A nanobody against a putative lactoylglutathione lyase relative

An aspartate stood out at this site, holding its negative charge on a loop just ahead of a helix. It belonged to the target, a putative enzyme related to lactoylglutathione lyase, from Rhodobacterales. Every structure and binding effect described here was predicted by computation, and none was measured.

Target sequence: MTPYFTVPDADGFITFLHALFGAELIKDTRYDNGTIQHARLRIGTSVLMLNQATRDYPANISQIHIQVSDAAAAYAKALELGAISLMSPNLRPHGEHMAGITDPFGNIWWLASRA

Starting nanobody: QVQLQESGGGLVQAGGSLRLSCAASERTFSKYAMGWFRQGPGKEREFAAAIRQYIGTTYYADSVKGRFTISRDNDKNTVYLQMNSLKPDDTAVYYCAAGVAFLLADLLDPAGYNYWGQGTQVTVSS

The predicted pose of the binder on its target:
Amino acid sequence: MTPYFTVPDADGFITFLHALFGAELIKDTRYDNGTIQHARLRIGTSVLMLNQATRDYPANISQIHIQVSDAAAAYAKALELGAISLMSPNLRPHGEHMAGITDPFGNIWWLASRA
Amino acid sequence: QVQLQESGGGLVQAGGSLRLSCAASERTFSKYAMGWFRQGPGKEREFAAAIRQYIGTTYYADSVKGRFTISRDNDKNTVYLQMNSLKPDDTAVYYCAAGVAFLLADLLDPAGYNYWGQGTQVTVSS
């Protein structure tokens, strides 16, 4: 399964994911106006796909659970980059640290790391 | 704090070229989106060009597309504006700006930038 994001500003989203998670662009294609028609990114061993939202195909909200090395650190970095807190880092009953943020593009990220 | 210093302005004849430079004091220059804005006589400051942090995607005002090119050298902490086919209407003080926003609307708006240079005058004679 490969997550697919439709976002209001695809180049900005790629830039944000690079800054937060070290995402690397694998490949893209662009419309004549320069906006992203289709892009593939890699975060660690995972691939995700995205495109530029249009009037006919508007952005939608995605929720992603992602394992990170340090949930509190990733959360703090996300806020510095302009994300909004949904859930502050806390220890869950199952022994994971977890946090939640809404990114500047409307997507929700659940950041998890081992305790 | 980021300190920005523009250079390369001056007087040039219509049809000529200039290259503006903007040097930054910040070691982590790559984390900043960079913009060039200009303010002509009796006009408001307007967007000319922007380049994204990290991935380097560029944007131009319609009035300068095809004539101006923004670029950056992260190793030298410098952003450039190559201005070709200059017209008298390009006469303005050109300002370099740095910011941390990711949304395109913020890259096109002076309010989306946190740090500004003092400006360099470009004058294009007819």

Residues were numbered sequentially along each chain, without an antibody numbering scheme. The nanobody met the target through two loops, CDR2 (around positions 52 to 59) and CDR3 (around 100 to 114).

1. The first trial changed the binder's arginine 52 to histidine and glutamine 53 to threonine. Arg52 had formed a salt bridge with target Asp9 and rested against Asp11, while Gln53 lay on the target's helix at Thr15. The substitutions were predicted to impair binding severely, and no reliable pose emerged. Histidine, shorter and mostly neutral, probably could not sustain the salt bridge.

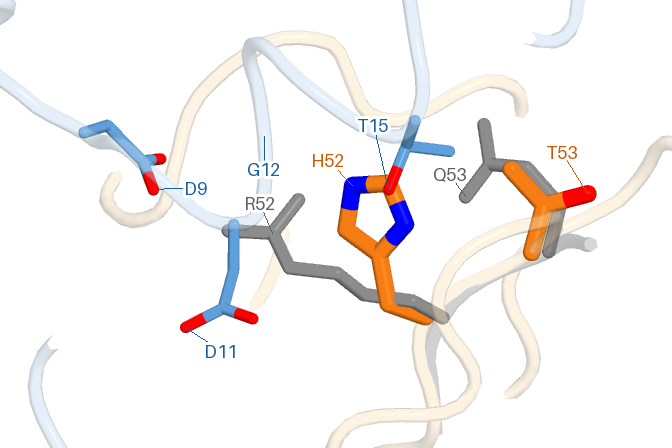
Arginine 52 to histidine and glutamine 53 to threonine, overlaid on the earlier pose, with old side chains gray, new ones orange, and target Asp9, Asp11 and Thr15 blue. Each close-up shows one of several predicted models, with close polar atoms joined by dashes; a bond that most other predictions lack is treated as absent in the text.

2. Next came threonine 57 to glutamine and leucine 103 to isoleucine. The threonine had hydrogen-bonded to target Asp11, and the leucine had leaned on target Phe105. The modelled interaction got much weaker, leaving the nanobody's placement uncertain. Glutamine may have been too long for that hydrogen bond, though isoleucine's shape could also have mattered.

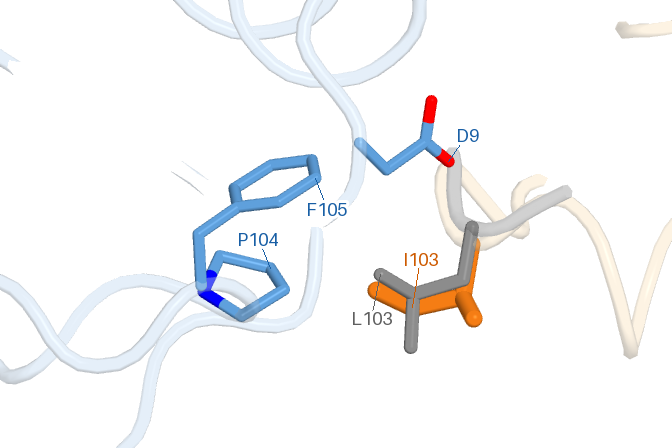
Leucine 103 to isoleucine, near target Asp9, Pro104 and Phe105.

3. This trial paired arginine 52 to lysine, at the salt bridge to target Asp9, with tyrosine 59 to glycine, where the ring had only grazed target Asp11. Predicted binding suffered greatly, and there was no dependable pose. Lysine kept the charge but perhaps lacked arginine's reach and hydrogen-bonding geometry, while glycine may have loosened CDR2.

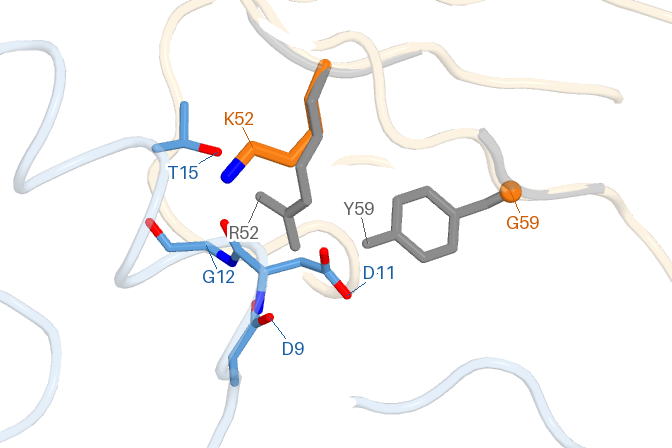
Arginine 52 to lysine and tyrosine 59 to glycine, overlaid on the earlier pose by target Asp9 and Asp11.

4. Arginine 52 to asparagine altered the partner of target Asp9 again, alongside tyrosine 54 to histidine, where the ring had covered target Thr15, His18 and Ala19. The modelled interaction became far weaker, with no settled arrangement. Losing a charge and shrinking a ring could both have contributed.

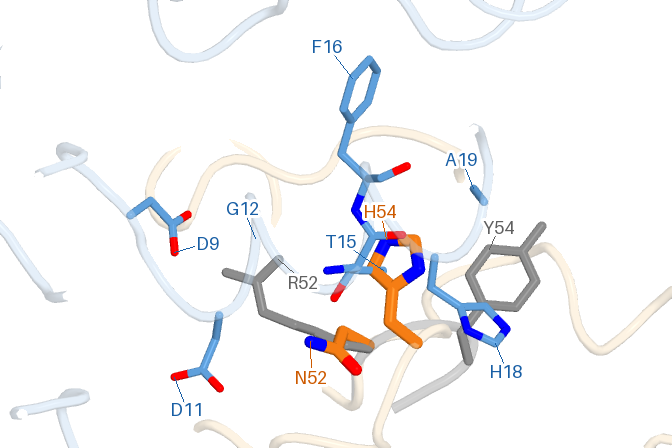
Arginine 52 to asparagine and tyrosine 54 to histidine, overlaid on the earlier pose by target Asp9, Thr15 and His18.

5. Still working from the starting design, this trial changed alanine 105 to arginine and asparagine 114 to glutamine. Neither binder residue had been in steady contact with the target. The pair was predicted to improve binding greatly, and this became the best design so far. The new side chains made no lasting contact either, but binder Tyr54 now reached target Ile14, lying also against His18 and Leu25 and hydrogen-bonding to the Leu25 backbone. An indirect effect on the loops was plausible, though the contacts did not reveal how it arose or from which substitution.

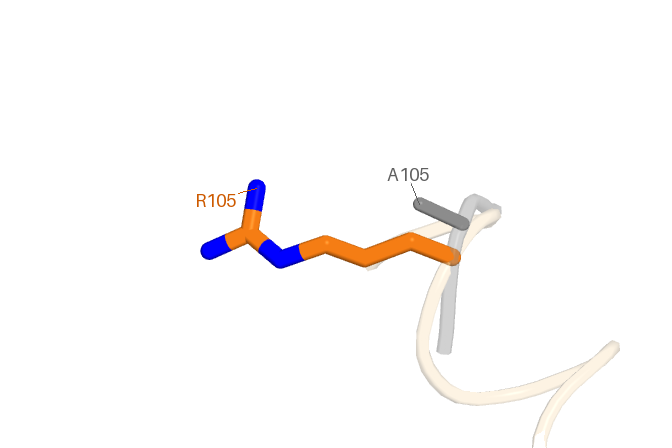
Alanine 105 to arginine in the binder, with no target residue near enough to draw.

6. On that new background came phenylalanine 102 to aspartate and leucine 103 to arginine. The phenylalanine had nestled among target Thr15, Phe16, Ala19, Leu81 and Phe105, the last of which the leucine also touched. The modelled interaction weakened sharply, and no credible pose remained. This largely nonpolar patch probably offered little to repay stripping water from charged groups.

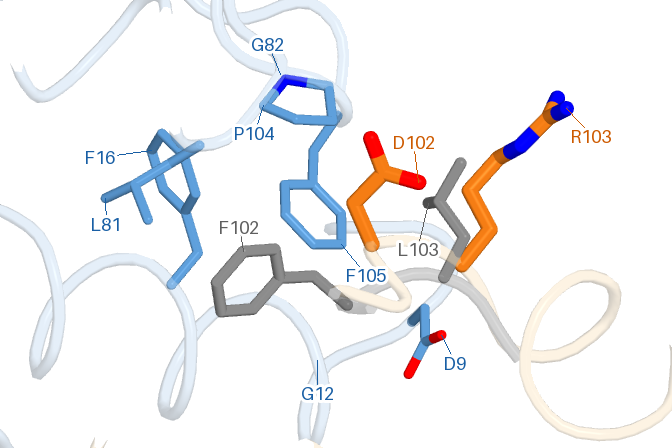
Phenylalanine 102 to aspartate and leucine 103 to arginine, overlaid on the earlier pose by target Phe16, Leu81 and Phe105.

7. Tyrosine 54 to arginine was tried with tyrosine 59 to glutamine. The first ring had lain against target Ile14, His18 and Leu25, and the second had brushed Asp11. Binding was predicted to be heavily impaired, and the complex could not be placed with confidence. A flexible, charged chain was probably a poor replacement for the flat ring at 54.

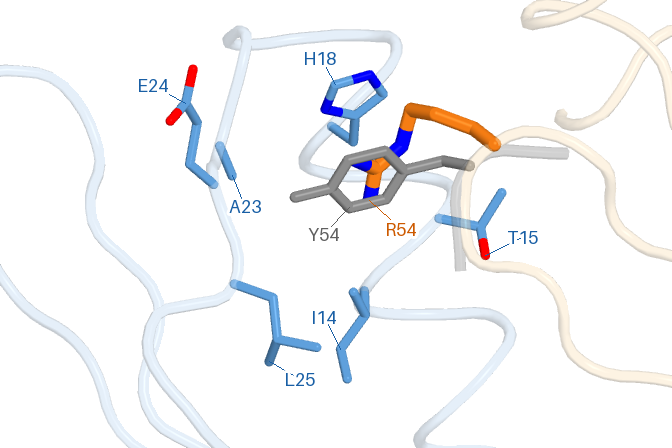
Tyrosine 54 to arginine, overlaid on the earlier pose by target Ile14, His18 and Leu25.

8. Tyrosine 54 to tryptophan and threonine 57 to leucine replaced residues that had hydrogen-bonded to the target's Leu25 backbone and Asp11, respectively. The modelled interaction got much weaker. Trp54 touched target Ile14, Thr15 and His18 and hydrogen-bonded to His18, but lost Leu25, while Leu57 met target Asp11 without a hydrogen bond. Binder Val100 gained contact with target Leu81, and binder Gln53 left target Thr15. The new contacts apparently did not make up for those lost.

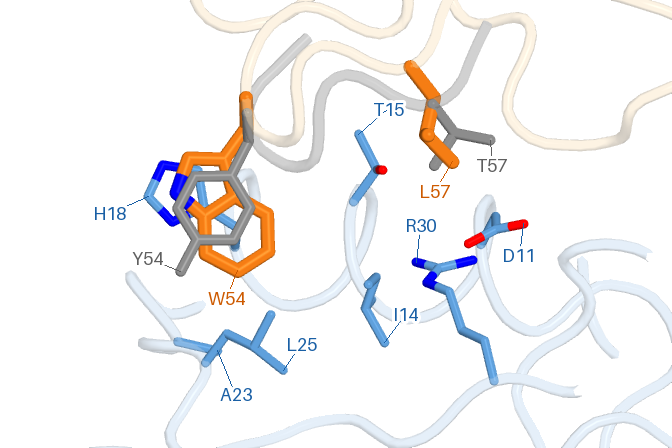
Tyrosine 54 to tryptophan and threonine 57 to leucine, among target Asp11, Ile14, His18 and Leu25.

9. In CDR3, leucine 103 to valine accompanied aspartate 109 to asparagine. The leucine had rested on target Phe105, whereas the aspartate had no regular partner on the target. The modelled interaction got stronger, and both substitutions joined the best design so far. Val103 still met target Phe105, and Asn109 made no steady contact. A more compact side chain or the removal of a negative charge might have helped, but the contacts did not settle it.

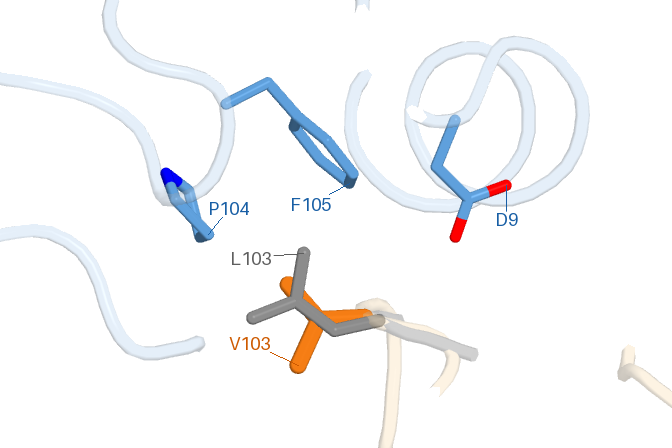
Leucine 103 to valine, beside target Asp9, Pro104 and Phe105.

10. Tyrosine 54 to asparagine and phenylalanine 102 to arginine followed. In the best design so far, Tyr54 hydrogen-bonded to target Glu24 as well as the Leu25 backbone, and Phe102 sat among target Thr15, Phe16, Ala19 and Leu81. The pair was predicted to impair binding badly and gave no trustworthy pose. Removing both rings likely cost much of the nonpolar packing.

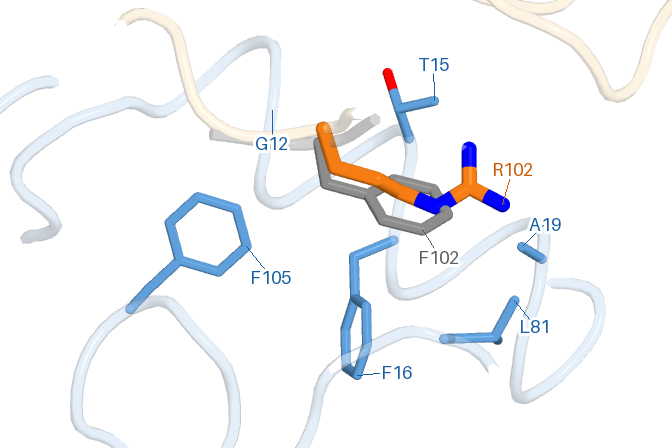
Phenylalanine 102 to arginine, overlaid on the earlier pose by target Phe16, Ala19 and Leu81.

11. This trial changed isoleucine 55 to proline and alanine 101 to valine. The isoleucine had pressed against target Asp11 and Ile14, and the alanine had no consistent contact. The modelled interaction got weaker. Pro55 touched target Leu25 instead, and Val101 found no steady partner. Binder Tyr54 gained a backbone hydrogen bond to target Thr15, and binder Val100 reached target Leu81. Losing isoleucine's packing, or constraining the loop with proline, may have outweighed those gains.

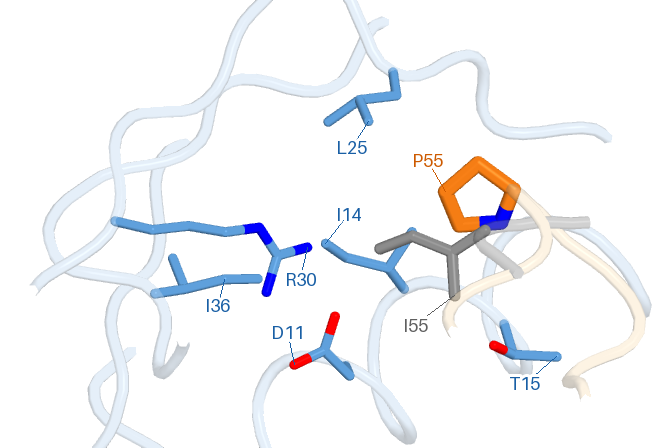
Isoleucine 55 to proline, near target Asp11, Ile14 and Leu25.

12. Arginine 52 to lysine was combined with threonine 57 to proline, changing the partners of target Asp9 and Asp11 together. Predicted binding fell steeply, with no convincing pose. Proline had no hydroxyl to offer Asp11, and lysine may again have been an imperfect stand-in for arginine.

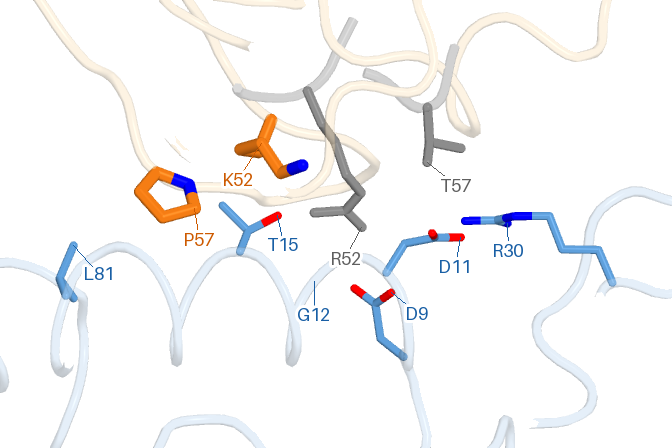
Arginine 52 to lysine and threonine 57 to proline, with target Asp9, Asp11 and Arg30.

13. Glutamine 53 to proline and tyrosine 54 to serine replaced neighbours that had covered target Thr15 and the surface around Ile14, His18 and Leu25. A far weaker modelled interaction resulted, and its geometry was unclear. Serine kept a hydroxyl but was probably too short to reach tyrosine's partners, and proline may have distorted the loop.

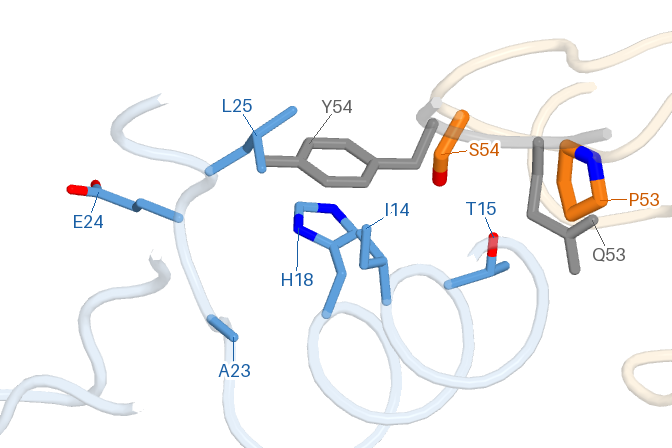
Glutamine 53 to proline and tyrosine 54 to serine, near target Thr15, His18, Glu24 and Leu25.

14. Tyrosine 54 to glutamate came with tyrosine 59 to asparagine. The former tyrosine had hydrogen-bonded to target Glu24 and Leu25, and the latter had skimmed Asp11. These substitutions were predicted to impair binding severely, leaving no well-defined complex. Glutamate gave up the ring and may also have been repelled by target Glu24.

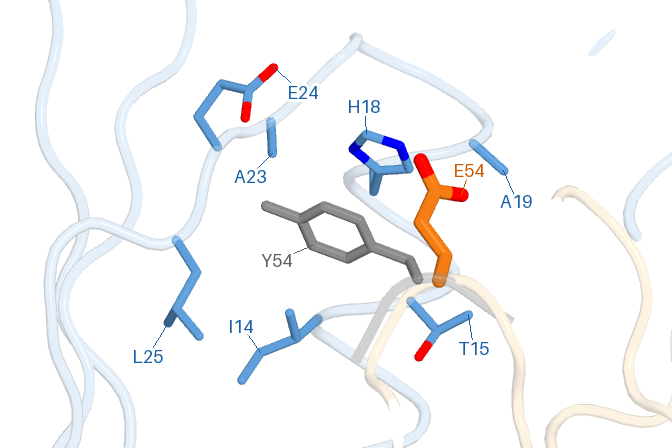
Tyrosine 54 to glutamate, overlaid on the earlier pose by target His18, Glu24 and Leu25.

15. Tyrosine 59 to histidine and valine 103 to serine altered a glancing contact with target Asp11 and a firmer one with target Phe105. The modelled interaction weakened greatly. His59 had no stable contact, and Ser103 lost Phe105 and only brushed target Asp9, although binder Ile55 picked up target Thr15. The lost nonpolar contact was a likely cause, but Tyr59 might also have been supporting its loop.

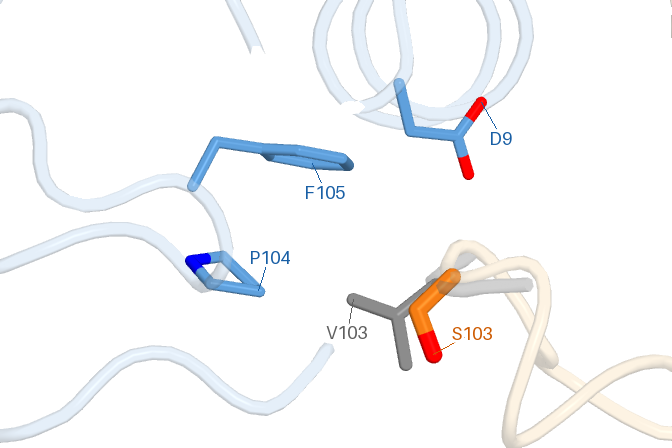
Valine 103 to serine, beside target Asp9, Pro104 and Phe105.

16. Glutamine 53 to tryptophan and valine 103 to alanine replaced residues resting on target Thr15 and Phe105, respectively. Binding was predicted to be strongly impaired. Trp53 spread across target Thr15, His18 and Ala19, while Ala103 scarcely reached target Asp9 and Phe105. Alanine was probably too small, although the bulky tryptophan could have carried its own cost.

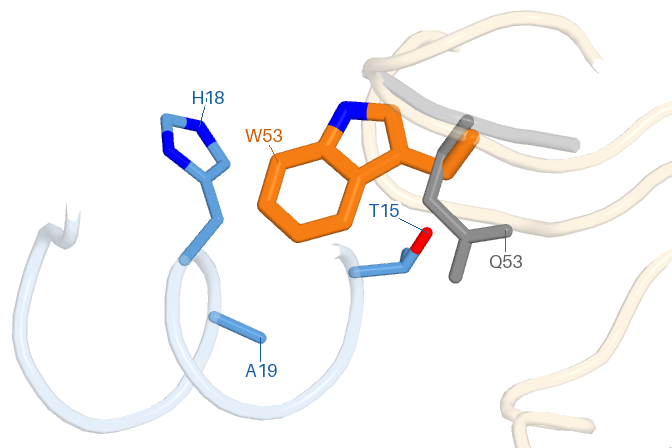
Glutamine 53 to tryptophan, with target Thr15, His18 and Ala19.

The best design overall came from trial 9 and was predicted to bind far better than the start, with a confidently modelled interface. It carried leucine 103 to valine, alanine 105 to arginine, aspartate 109 to asparagine and asparagine 114 to glutamine, all in CDR3.

Final nanobody: QVQLQESGGGLVQAGGSLRLSCAASERTFSKYAMGWFRQGPGKEREFAAAIRQYIGTTYYADSVKGRFTISRDNDKNTVYLQMNSLKPDDTAVYYCAAGVAFVLRDLLNPAGYQYWGQGTQVTVSS

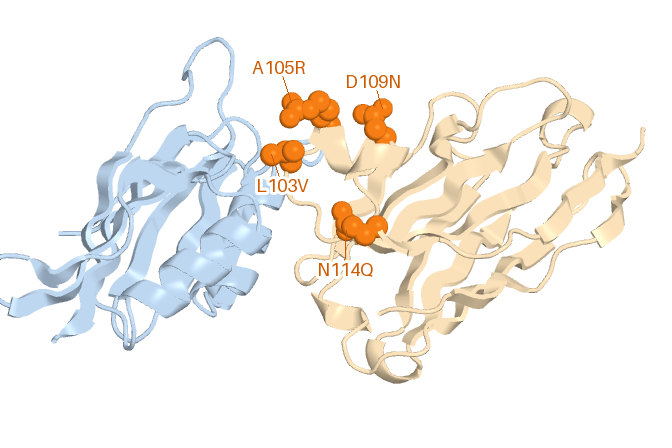
The whole final complex, with the target pale blue, the binder pale orange and the side chains that differ from the start as orange spheres.

Because substitutions always came in pairs, the needs of each position remained inferences. For the target's acidic Asp9 and Asp11, the predictions favored a salt-bridging arginine at binder position 52, a hydrogen-bonding threonine at 57 and a backbone hydrogen bond from Leu104. Along the target's helix they favored the binder's Gln53 and Ile55, with a tyrosine at 54 to combine ring packing with hydrogen bonds to target Glu24 and Leu25. The nonpolar patch suited phenylalanine at binder position 102 and a medium-sized hydrophobic residue, such as valine, at 103. Predicted gains came with CDR2 intact and changes around the CDR3 contacts. The predictions argued against replacing the binder's Arg52, Tyr54, Thr57 or even the peripheral Tyr59, putting proline in CDR2, placing charges at 102 or 103, and shrinking 103 below the size of valine.